Design review of an antibody Fv against endoribonuclease YoeB

The binder covered a surface of YoeB made up of one helix, the loops on either side of it, and the end of a strand with its adjoining loop. All structures and effects described here came from computational prediction and may not reflect real binding.

Target: MKQSNWQVKMVRSARGDLKKVRQSYLRDTFSEILATLKTNPFEETQSFEKLTPPAAGKYSRRLNGQHRVVYKVDKAKQIVTILSLSAWPHYK

Starting Fv: VH: EVQLVQSGRGLVRPGGSLRLSCAASGFTFSKHYMSWVRQGPGMGLEWVSTINPSGTLIYYVDSVKGRFTISRDNSKDTLFLHMTSLRAEDTAVYYCAKRLDIDGDSRYLDSWGQGTLVTVSS VL: DIVMTQSPSTLSASVGDRVTITCRASQSVGIFLAWYQQKPGKAPKLLMYKANILHTGVPSRFSGSGSGTEFTLTISSLQTDDFATYYCQKHSVGRYTFGPGTKVEIK

Modelled complex:
């Protein structure tokens, strides 16, 4: 499958969580996920999965055993929108 | 069984070039990050480069940027390292390695090739 | 950049000894730390990941502990097969950082 650069956006409600992730040990894992989303949001790495129910059009990638990046994809505009970072890191 | 079989090579003069290869079998090569790690004589392990499954994300240690090029051919399940402008400090055993990717947080090198000795010497 | 250190750099021990090796990171890495074993002339082998999960085929005399910035690898009763160099390793954005290694030698 041929993939091109994707624009990655984040809903406002997830932006506070982003700051906490970037200040934690998860920052590097998130950066790898972000780089993946920019090049191929369907790459089968990082425990990629399409979430239930399938009609919602949501996907996740795993930050660690407890945290996921949840996003949706607009293929026509090549935009990825991050919807949540599903839990706070509690490892320090 | 996962196998990574590396090319044999080589003695090179400073400023020279060399291409290493690493043939993969026993896993779906096109779905895995791959890396090169080197070890100088009597030295510890030094990561060199990493490439994602599609070849669109590539990382290098600073000391090799502009001189080394990692690439992959997913149709032949083969990883490459093209080295140019070689220096004495590049003398090392070069290992290719497969990344463990069981879930999103398991990013470790679980299978390694046998190593290729590269000697840069006048 | 995260700096990884290991102590001791070299350790002399006898078969049957309890051996402990320490790895320290300059910043928290959570539990995302691996240990590798390397024998002379051989490629490294993954020993443990996520600080304390044994890779397939690793004997139960190996154990790991720690989180954050300090980690230990323990061999409960050293065997002849365990004389090797041990490296800790942290991943960062497609990059890997190895500790300098701890060589376990026969006394």
């Amino acid at each position: 499958m041929k993939q091109s650069n994707w624009q990655v956006k984040m809903v406002r409600s997830a932006r506070g969580d982003l700051k906490k992730v970037r200040q934690s040990y998860l920052r590097d894992t998130f950066s790898e996920i972000l780089a993946t989303l920019k090049t191929n949001p369907f790459e089968e790495t990082q425990s990629f999965e399409k979430l239930t129910p399938p009609a919602a059009g949501k996907y996740s990638r795993r930050l660690n055993g407890q945290h996921r990046v949840v996003y949706k994809v607009d293929k026509a505009k090549q935009i990825v929108t991050i919807l949540s970072l599903s839990a706070w890191p509690h490892y320090k | 069984e996962v196998q990574l079989v590396q090319s044999g090579r080589g003695l090179v003069r400073p400023g020279g070039s060399l291409r290493l290869s690493c043939a993969a079998s026993g896993f779906t090569f096109s779905k895995h990050y791959m890396s090169w790690v080197r070890q100088g004589p009597g030295m510890g392990l030094e990561w060199v480069s990493t490439i994602n499954p599609s070849g669109t994300l590539i990382y290098y240690v600073d000391s090799v940027k502009g001189r080394f090029t990692i690439s992959r051919d997913n149709s032949k399940d083969t990883l490459f390292l093209h080295m140019t402008s070689l220096r004495a400090e590049d003398t090392a055993v070069y290992y290719c390695a497969k990344r463990l990717d069981i879930d999103g947080d398991s990013r470790y090198l679980d299978s390694w090739g046998q190593g290729t000795l590269v000697t840069v010497s006048s | 950049d995260i700096v990884m250190t290991q102590s001791p750099s070299t350790l002399s021990a006898s078969v049957g000894d309890r051996v402990t090796i320490t790895c320290r990171a300059s910043q928290s890495v959570g539990i995302f730390l691996a240990w590798y074993q390397q024998k002379p002339g051989k490629a490294p082998k993954l020993l443990m990941y996520k600080a304390n999960i044994l890779h397939t085929g690793v004997p139960s005399r190996f154990s790991g502990s720690g989180s954050g910035t300090e980690f230990t690898l323990t061999i409960s009763s050293l065997q002849t097969d365990d004389f090797a160099t041990y490296y800790c390793q942290k991943h960062s954005v497609g990059r890997y950082t190895f500790g300098p290694g701890t060589k376990v030698e026969i006394k």

Numbering is sequential along each chain. Binder residues are marked heavy or light, and all others belong to YoeB. The helix presented Asp28, Thr29, Glu32, Ala35 and Thr39, with Tyr25 before it and the Glu43–Ser47 loop after it, while Arg62–Gly65 formed the other segment. Each variant was built on the incumbent, the best design so far, and compared with it.

1. In terms of predicted binding, heavy Ser54Arg was a large step backward from the incumbent. The serine, in CDR-H2, had only grazed Glu43, and with arginine the model found no reliable placement for the binder. A positive charge near a glutamate looks attractive, but the long side chain may have had no room.

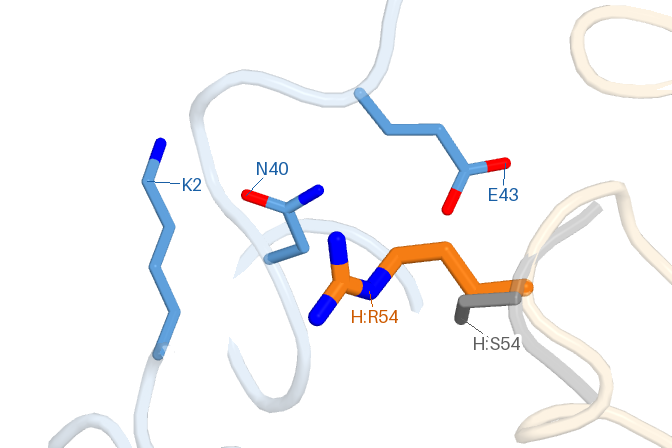
Heavy Ser54Arg near target Lys2, Asn40 and Glu43, with the old side chain in gray, the new one in orange and target residues in blue. These views use one predicted model apiece and draw its polar contacts as dashes; the description keeps to bonds found in a majority of the models.

2. As a result of heavy Asp101Ser, predicted affinity was neither gained nor lost. The aspartate in CDR-H3 had rested against Thr45, whereas the serine kept no consistent contact with the target. Neither that contact nor the charge seemed to contribute much in the starting design, which remained the incumbent.

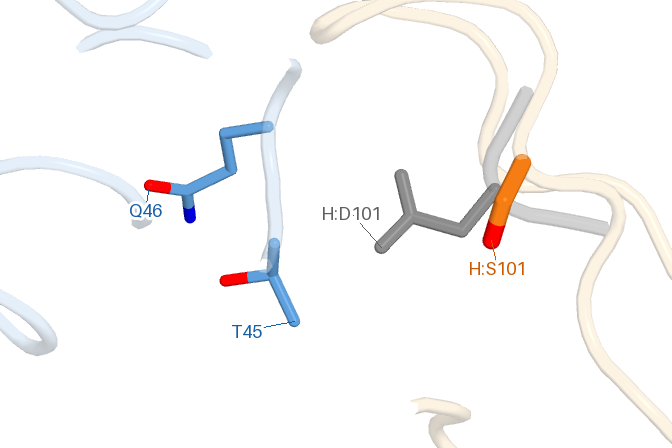
Heavy Asp101Ser beside target Thr45 and Gln46.

3. Carrying light Val29Leu, the modelled complex appeared about as stable as the incumbent, and the edit was not kept. Both side chains only brushed Tyr25 from CDR-L1. The salt bridge between light Lys90 and Asp28 disappeared without evident cost, suggesting that it was dispensable.

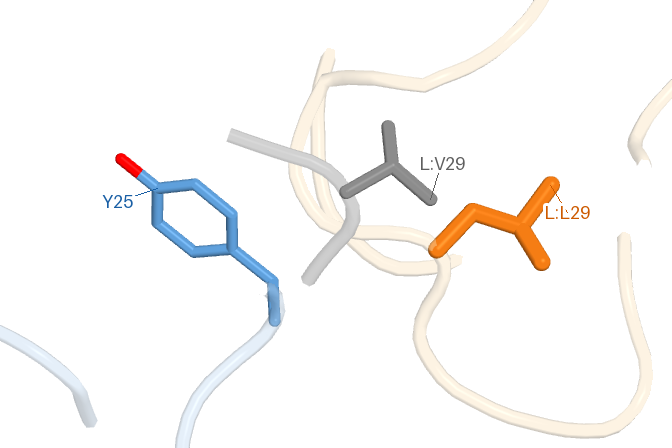
Light Val29Leu beside target Tyr25.

4. Heavy Leu57Phe severely impaired predicted binding. The leucine in CDR-H2 had lain against Ala35 and Thr39 on the helix, and the phenylalanine variant could not be positioned with any certainty. Those small residues offer a nonpolar surface, but a rigid aromatic ring was probably the wrong size or shape for it.

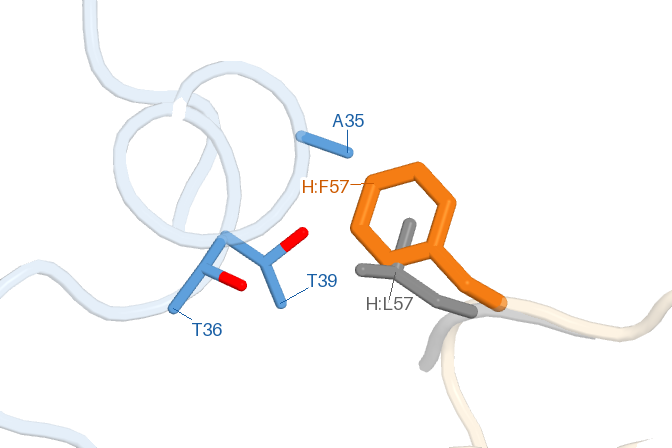
Heavy Leu57Phe with target Ala35, Thr36 and Thr39.

5. Heavy Asp101Glu together with light Phe32Ile improved on the incumbent in predicted binding. The longer acid still met Thr45, while the isoleucine in CDR-L1 kept the phenylalanine's contact with Tyr25 and gave up Leu26. Light Ile31 also reached Tyr25, although light Val93 left Ser31. New backbone-to-backbone hydrogen bonds joined heavy Gly104 to Arg62 and heavy Asp105 to Leu63. Closer seating of CDR-H3 may explain the gain, but neither edit could be credited alone. Both were carried forward.

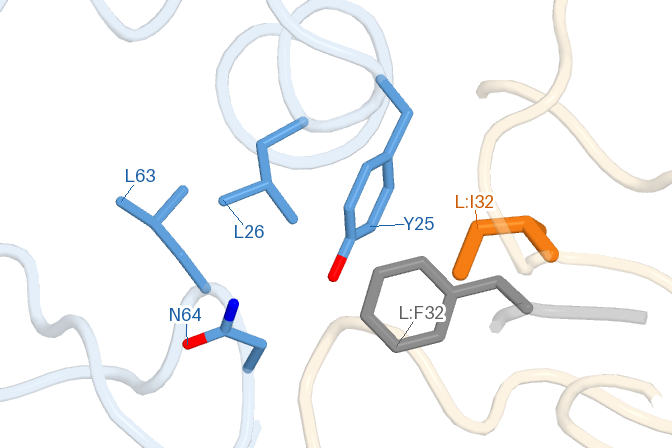
Light Phe32Ile with target Tyr25, Leu26, Leu63 and Asn64.

6. With heavy Lys31Tyr and heavy Leu57Ile, predicted affinity fell. In CDR-H1, the lysine's salt bridge and packing with Glu44 gave way to a hydrogen bond from tyrosine. The isoleucine kept Ala35 and Thr39 and added Thr36. Elsewhere, the backbone bonds to Arg62 and Leu63 were lost, as was the contact of light Ile31 with Tyr25. Giving up a charge pair was a plausible cost, though the edits were not tested separately.

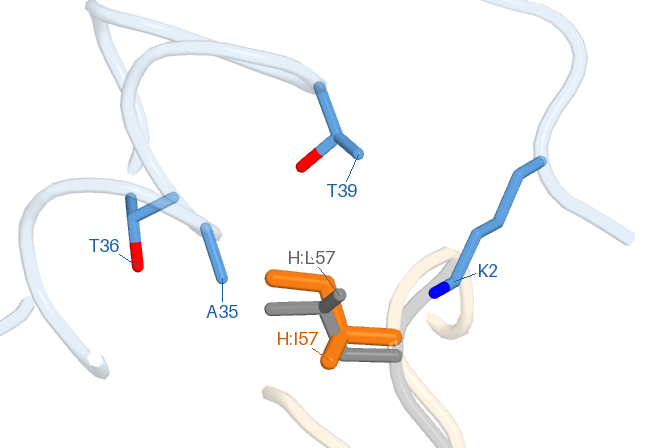
Heavy Leu57Ile with target Lys2, Ala35, Thr36 and Thr39.

7. With heavy Asn52Val, the predicted complex looked less stable than the incumbent. The asparagine in CDR-H2 had hydrogen-bonded to Glu43, which valine, lacking a polar group, hardly reached. Heavy Ser54 took up bonding to Glu43 and light Val93 regained Ser31. However, heavy Lys31 lost its packing against Glu44, and the backbone bonds from heavy Ile102 to Ser47 and heavy Gly104 to Arg62 broke. The asparagine probably helped set the binder's position as well as satisfying the carboxylate.

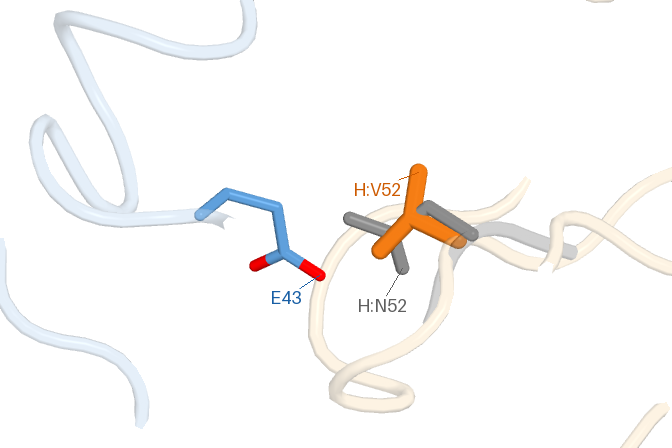
Heavy Asn52Val beside target Glu43.

8. Changing heavy Pro53 to asparagine (Pro53Asn) impaired modelled binding. The proline had lain against both Glu43 and Thr45, whereas the asparagine kept only Glu43 and added a hydrogen bond to it. Heavy Ser54 again bonded to Glu43, and the same contacts with Glu44, Ser47 and Arg62 were lost as in the previous variant. Extra hydrogen bonds apparently could not replace the fit and rigidity of the proline ring.

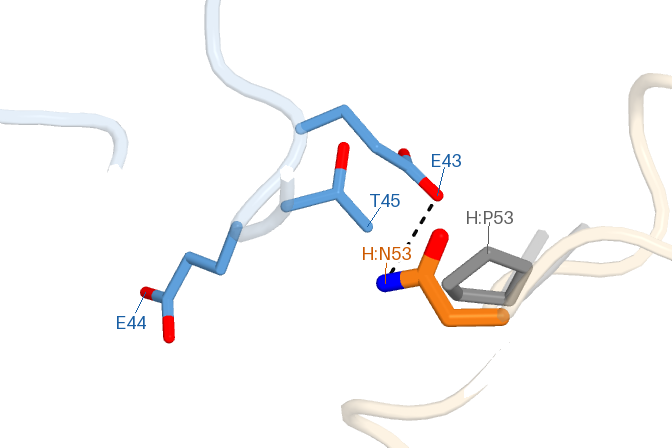
Heavy Pro53Asn with target Glu43, Glu44 and Thr45.

9. For predicted binding, heavy Gly104Arg was a major setback. The glycine in CDR-H3 had bonded backbone to backbone with Arg62, and the arginine variant yielded no dependable arrangement of the complex. So close an approach probably left little space for a side chain, and a positive charge beside Arg62 may have added repulsion.

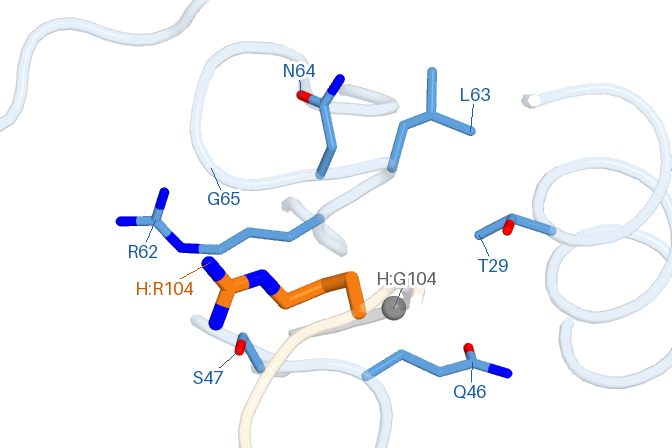
Heavy Gly104Arg among target Thr29, Gln46, Ser47 and Arg62–Gly65.

10. Heavy Tyr33His led to a loss of predicted affinity. Both rings sat against Thr45 from CDR-H1, and no other contact changed, so the contacts did not explain the result. The smaller, more polar histidine may simply have covered the surface less well.

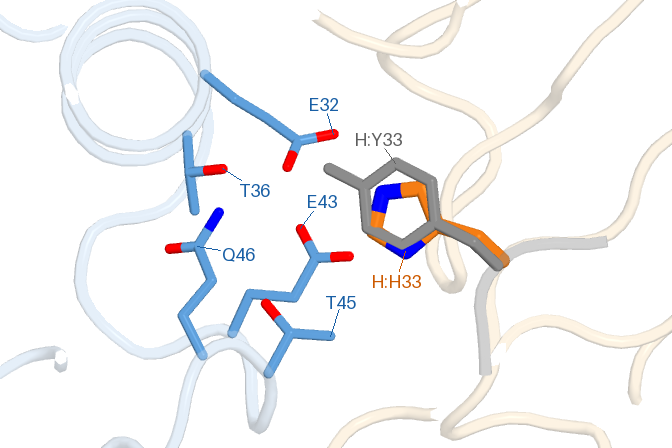
Heavy Tyr33His with target Glu32, Thr36, Glu43, Thr45 and Gln46.

11. Carrying heavy Ile102Trp and light Ser92Asn, the computed complex appeared less stable than the incumbent. The tryptophan kept the isoleucine's backbone hydrogen bond to Ser47, and its ring added no contact. In CDR-L3, the asparagine touched Asp28 but lost the serine's hydrogen bond to it. Heavy Ser54 gained a bond to Glu43 and light Val93 met Ser31, while heavy Lys31 lost its packing against Glu44 and the backbone bonds to Arg62 and Leu63 disappeared. Either edit could have been responsible.

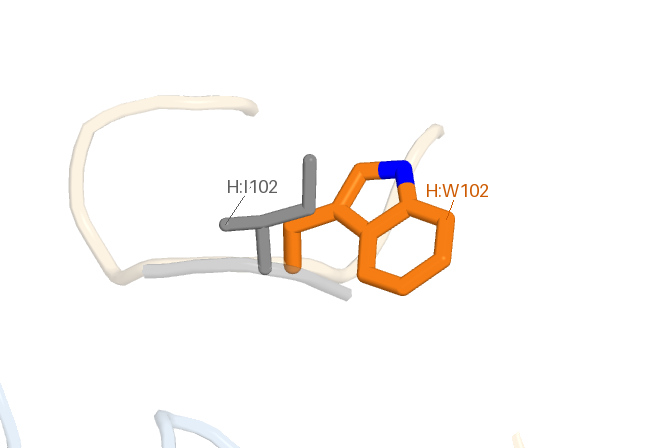
Heavy Ile102Trp, with no target residue close enough to be drawn.

12. Heavy Thr56Val enhanced predicted binding. The threonine in CDR-H2 had made only glancing contact with Met1, Lys2 and Thr39, whereas the valine settled against Thr39. Replacing a hydroxyl with a methyl group preserves the branched shape, and it likely extended the nonpolar contact that heavy Leu57 already made there. This variant became the incumbent.

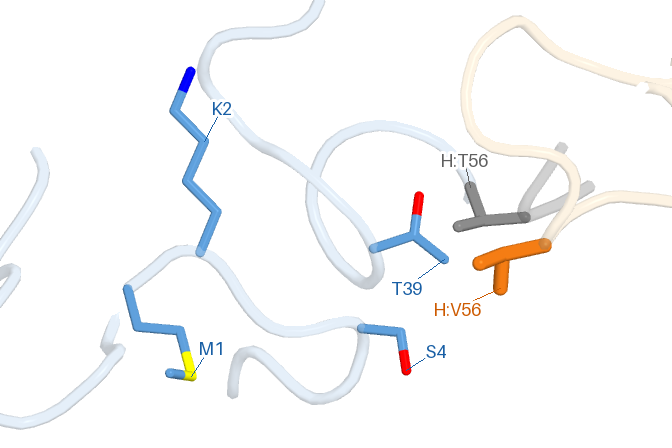
Heavy Thr56Val with target Met1, Lys2, Ser4 and Thr39.

13. In terms of expected binding, light Ser92His was a step backward. Like the serine, the histidine both touched Asp28 and hydrogen-bonded to it. Close contact with Glu32 passed from light Val93 to heavy Arg107. These changes offered no clear explanation, although this result and the earlier asparagine variant were both consistent with a preference for a small side chain.

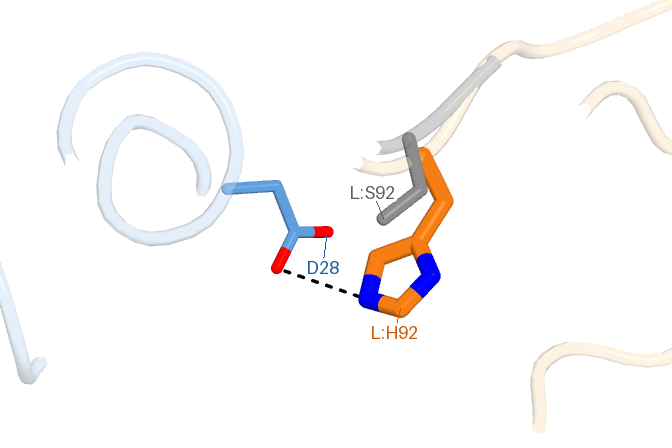
Light Ser92His beside target Asp28.

14. As a result of heavy Pro53Tyr, predicted affinity dropped sharply. The proline had fitted against Glu43 and Thr45, and with tyrosine the model could not settle on a bound orientation. Since asparagine had also done worse, the position seemed to need a compact residue that constrains the loop, with the bulkier replacement costing more.

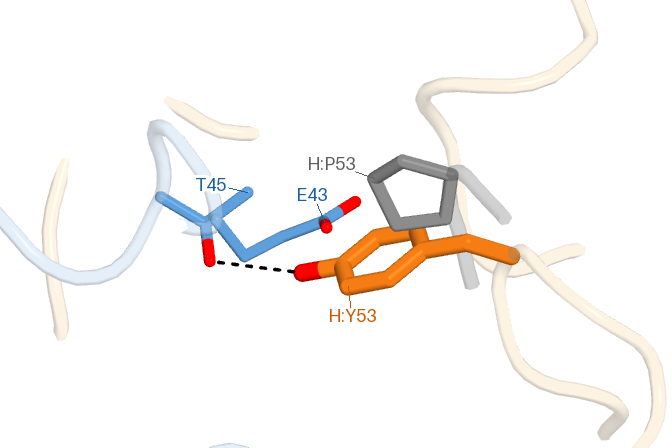
Heavy Pro53Tyr with target Glu43 and Thr45.

15. With heavy Glu101Asp and heavy Ile102Pro, the modelled complex appeared far less stable than the incumbent. The aspartate traded the glutamate's contact with Thr45 for a hydrogen bond to the Gln46 backbone. The proline's backbone bonded to Ser47, which the isoleucine only skimmed in this incumbent. The new bonds did not account for the decline. Aspartate had been tolerated in the starting design, so strain from proline in CDR-H3 was a reasonable suspicion, but it was never isolated.

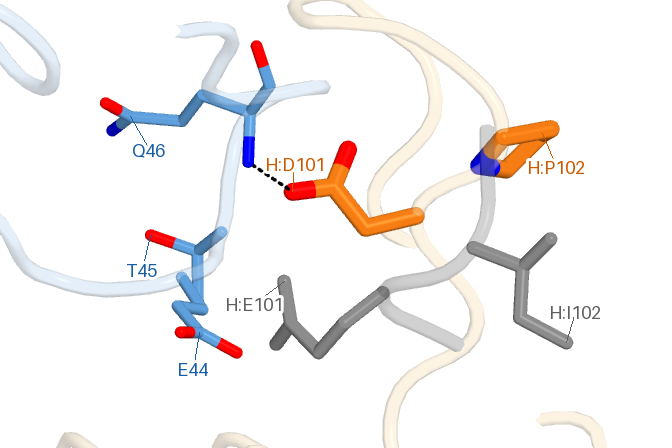
Heavy Glu101Asp and Ile102Pro with target Glu44, Thr45 and Gln46.

16. The edit heavy Asp103Phe strengthened predicted binding. The aspartate in CDR-H3 had been only in slight contact with Ser47 and Arg62, whereas the phenylalanine lay across Arg62, Asn64 and Gly65. An aromatic ring can cover an arginine side chain and the backbone exposed at a glycine, which probably served better than a loosely placed charge. Heavy Asp105 also came against Tyr25, while the salt bridge from light Lys90 to Asp28 was lost. The edit was kept.

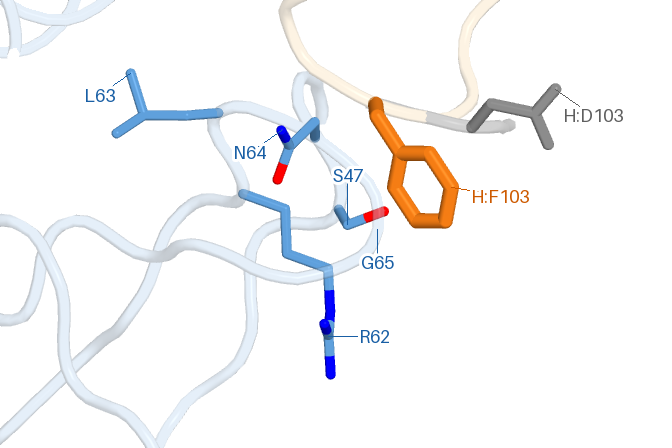
Heavy Asp103Phe with target Ser47 and Arg62–Gly65, the old binder laid onto the new pose.

That variant was the best overall, carrying heavy Thr56Val, Asp101Glu and Asp103Phe and light Phe32Ile. Its predicted binding was far better than that of the starting design, and its interface was modelled with confidence.

Final Fv: VH: EVQLVQSGRGLVRPGGSLRLSCAASGFTFSKHYMSWVRQGPGMGLEWVSTINPSGVLIYYVDSVKGRFTISRDNSKDTLFLHMTSLRAEDTAVYYCAKRLEIFGDSRYLDSWGQGTLVTVSS VL: DIVMTQSPSTLSASVGDRVTITCRASQSVGIILAWYQQKPGKAPKLLMYKANILHTGVPSRFSGSGSGTEFTLTISSLQTDDFATYYCQKHSVGRYTFGPGTKVEIK

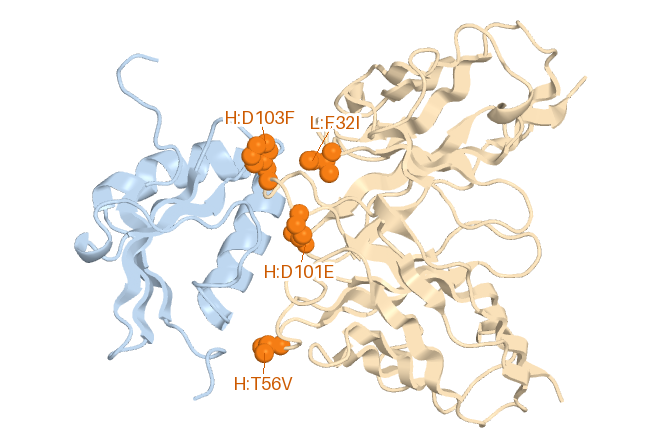
The whole final complex, with the target in pale blue, the binder in pale orange and the side chains that differ from the start as orange spheres.

The predictions favored a CDR-H3 lying close to the target, with backbone bonds from heavy Ile102 to Ser47, heavy Gly104 to Arg62 and heavy Asp105 to Leu63, and an aromatic ring at heavy 103. On the helix, they favored modest aliphatic side chains, heavy Val56 and Leu57, over Thr39 and Ala35. The Glu43–Thr45 stretch suited a hydrogen-bonding amide at heavy 52, proline at heavy 53 and tyrosine at heavy 33.

The best design also paired heavy Lys31 with Glu44 and heavy Arg99 and Arg107 with Glu32, though none was edited alone. Light Ile31 and Ile32 covered Tyr25, and the small hydroxyl side chain of light Ser92 bonded to Asp28. Heavy 101 accepted serine, and the light Lys90 salt bridge seemed expendable.

The predictions argued most strongly against bulky side chains at heavy 53, 54, 57 and 104, and gave reason for caution with proline at heavy 102. They favored filling out weak contacts with nonpolar groups while preserving the backbone pairing, since a hydrogen bond gained at the expense of that fit did not pay.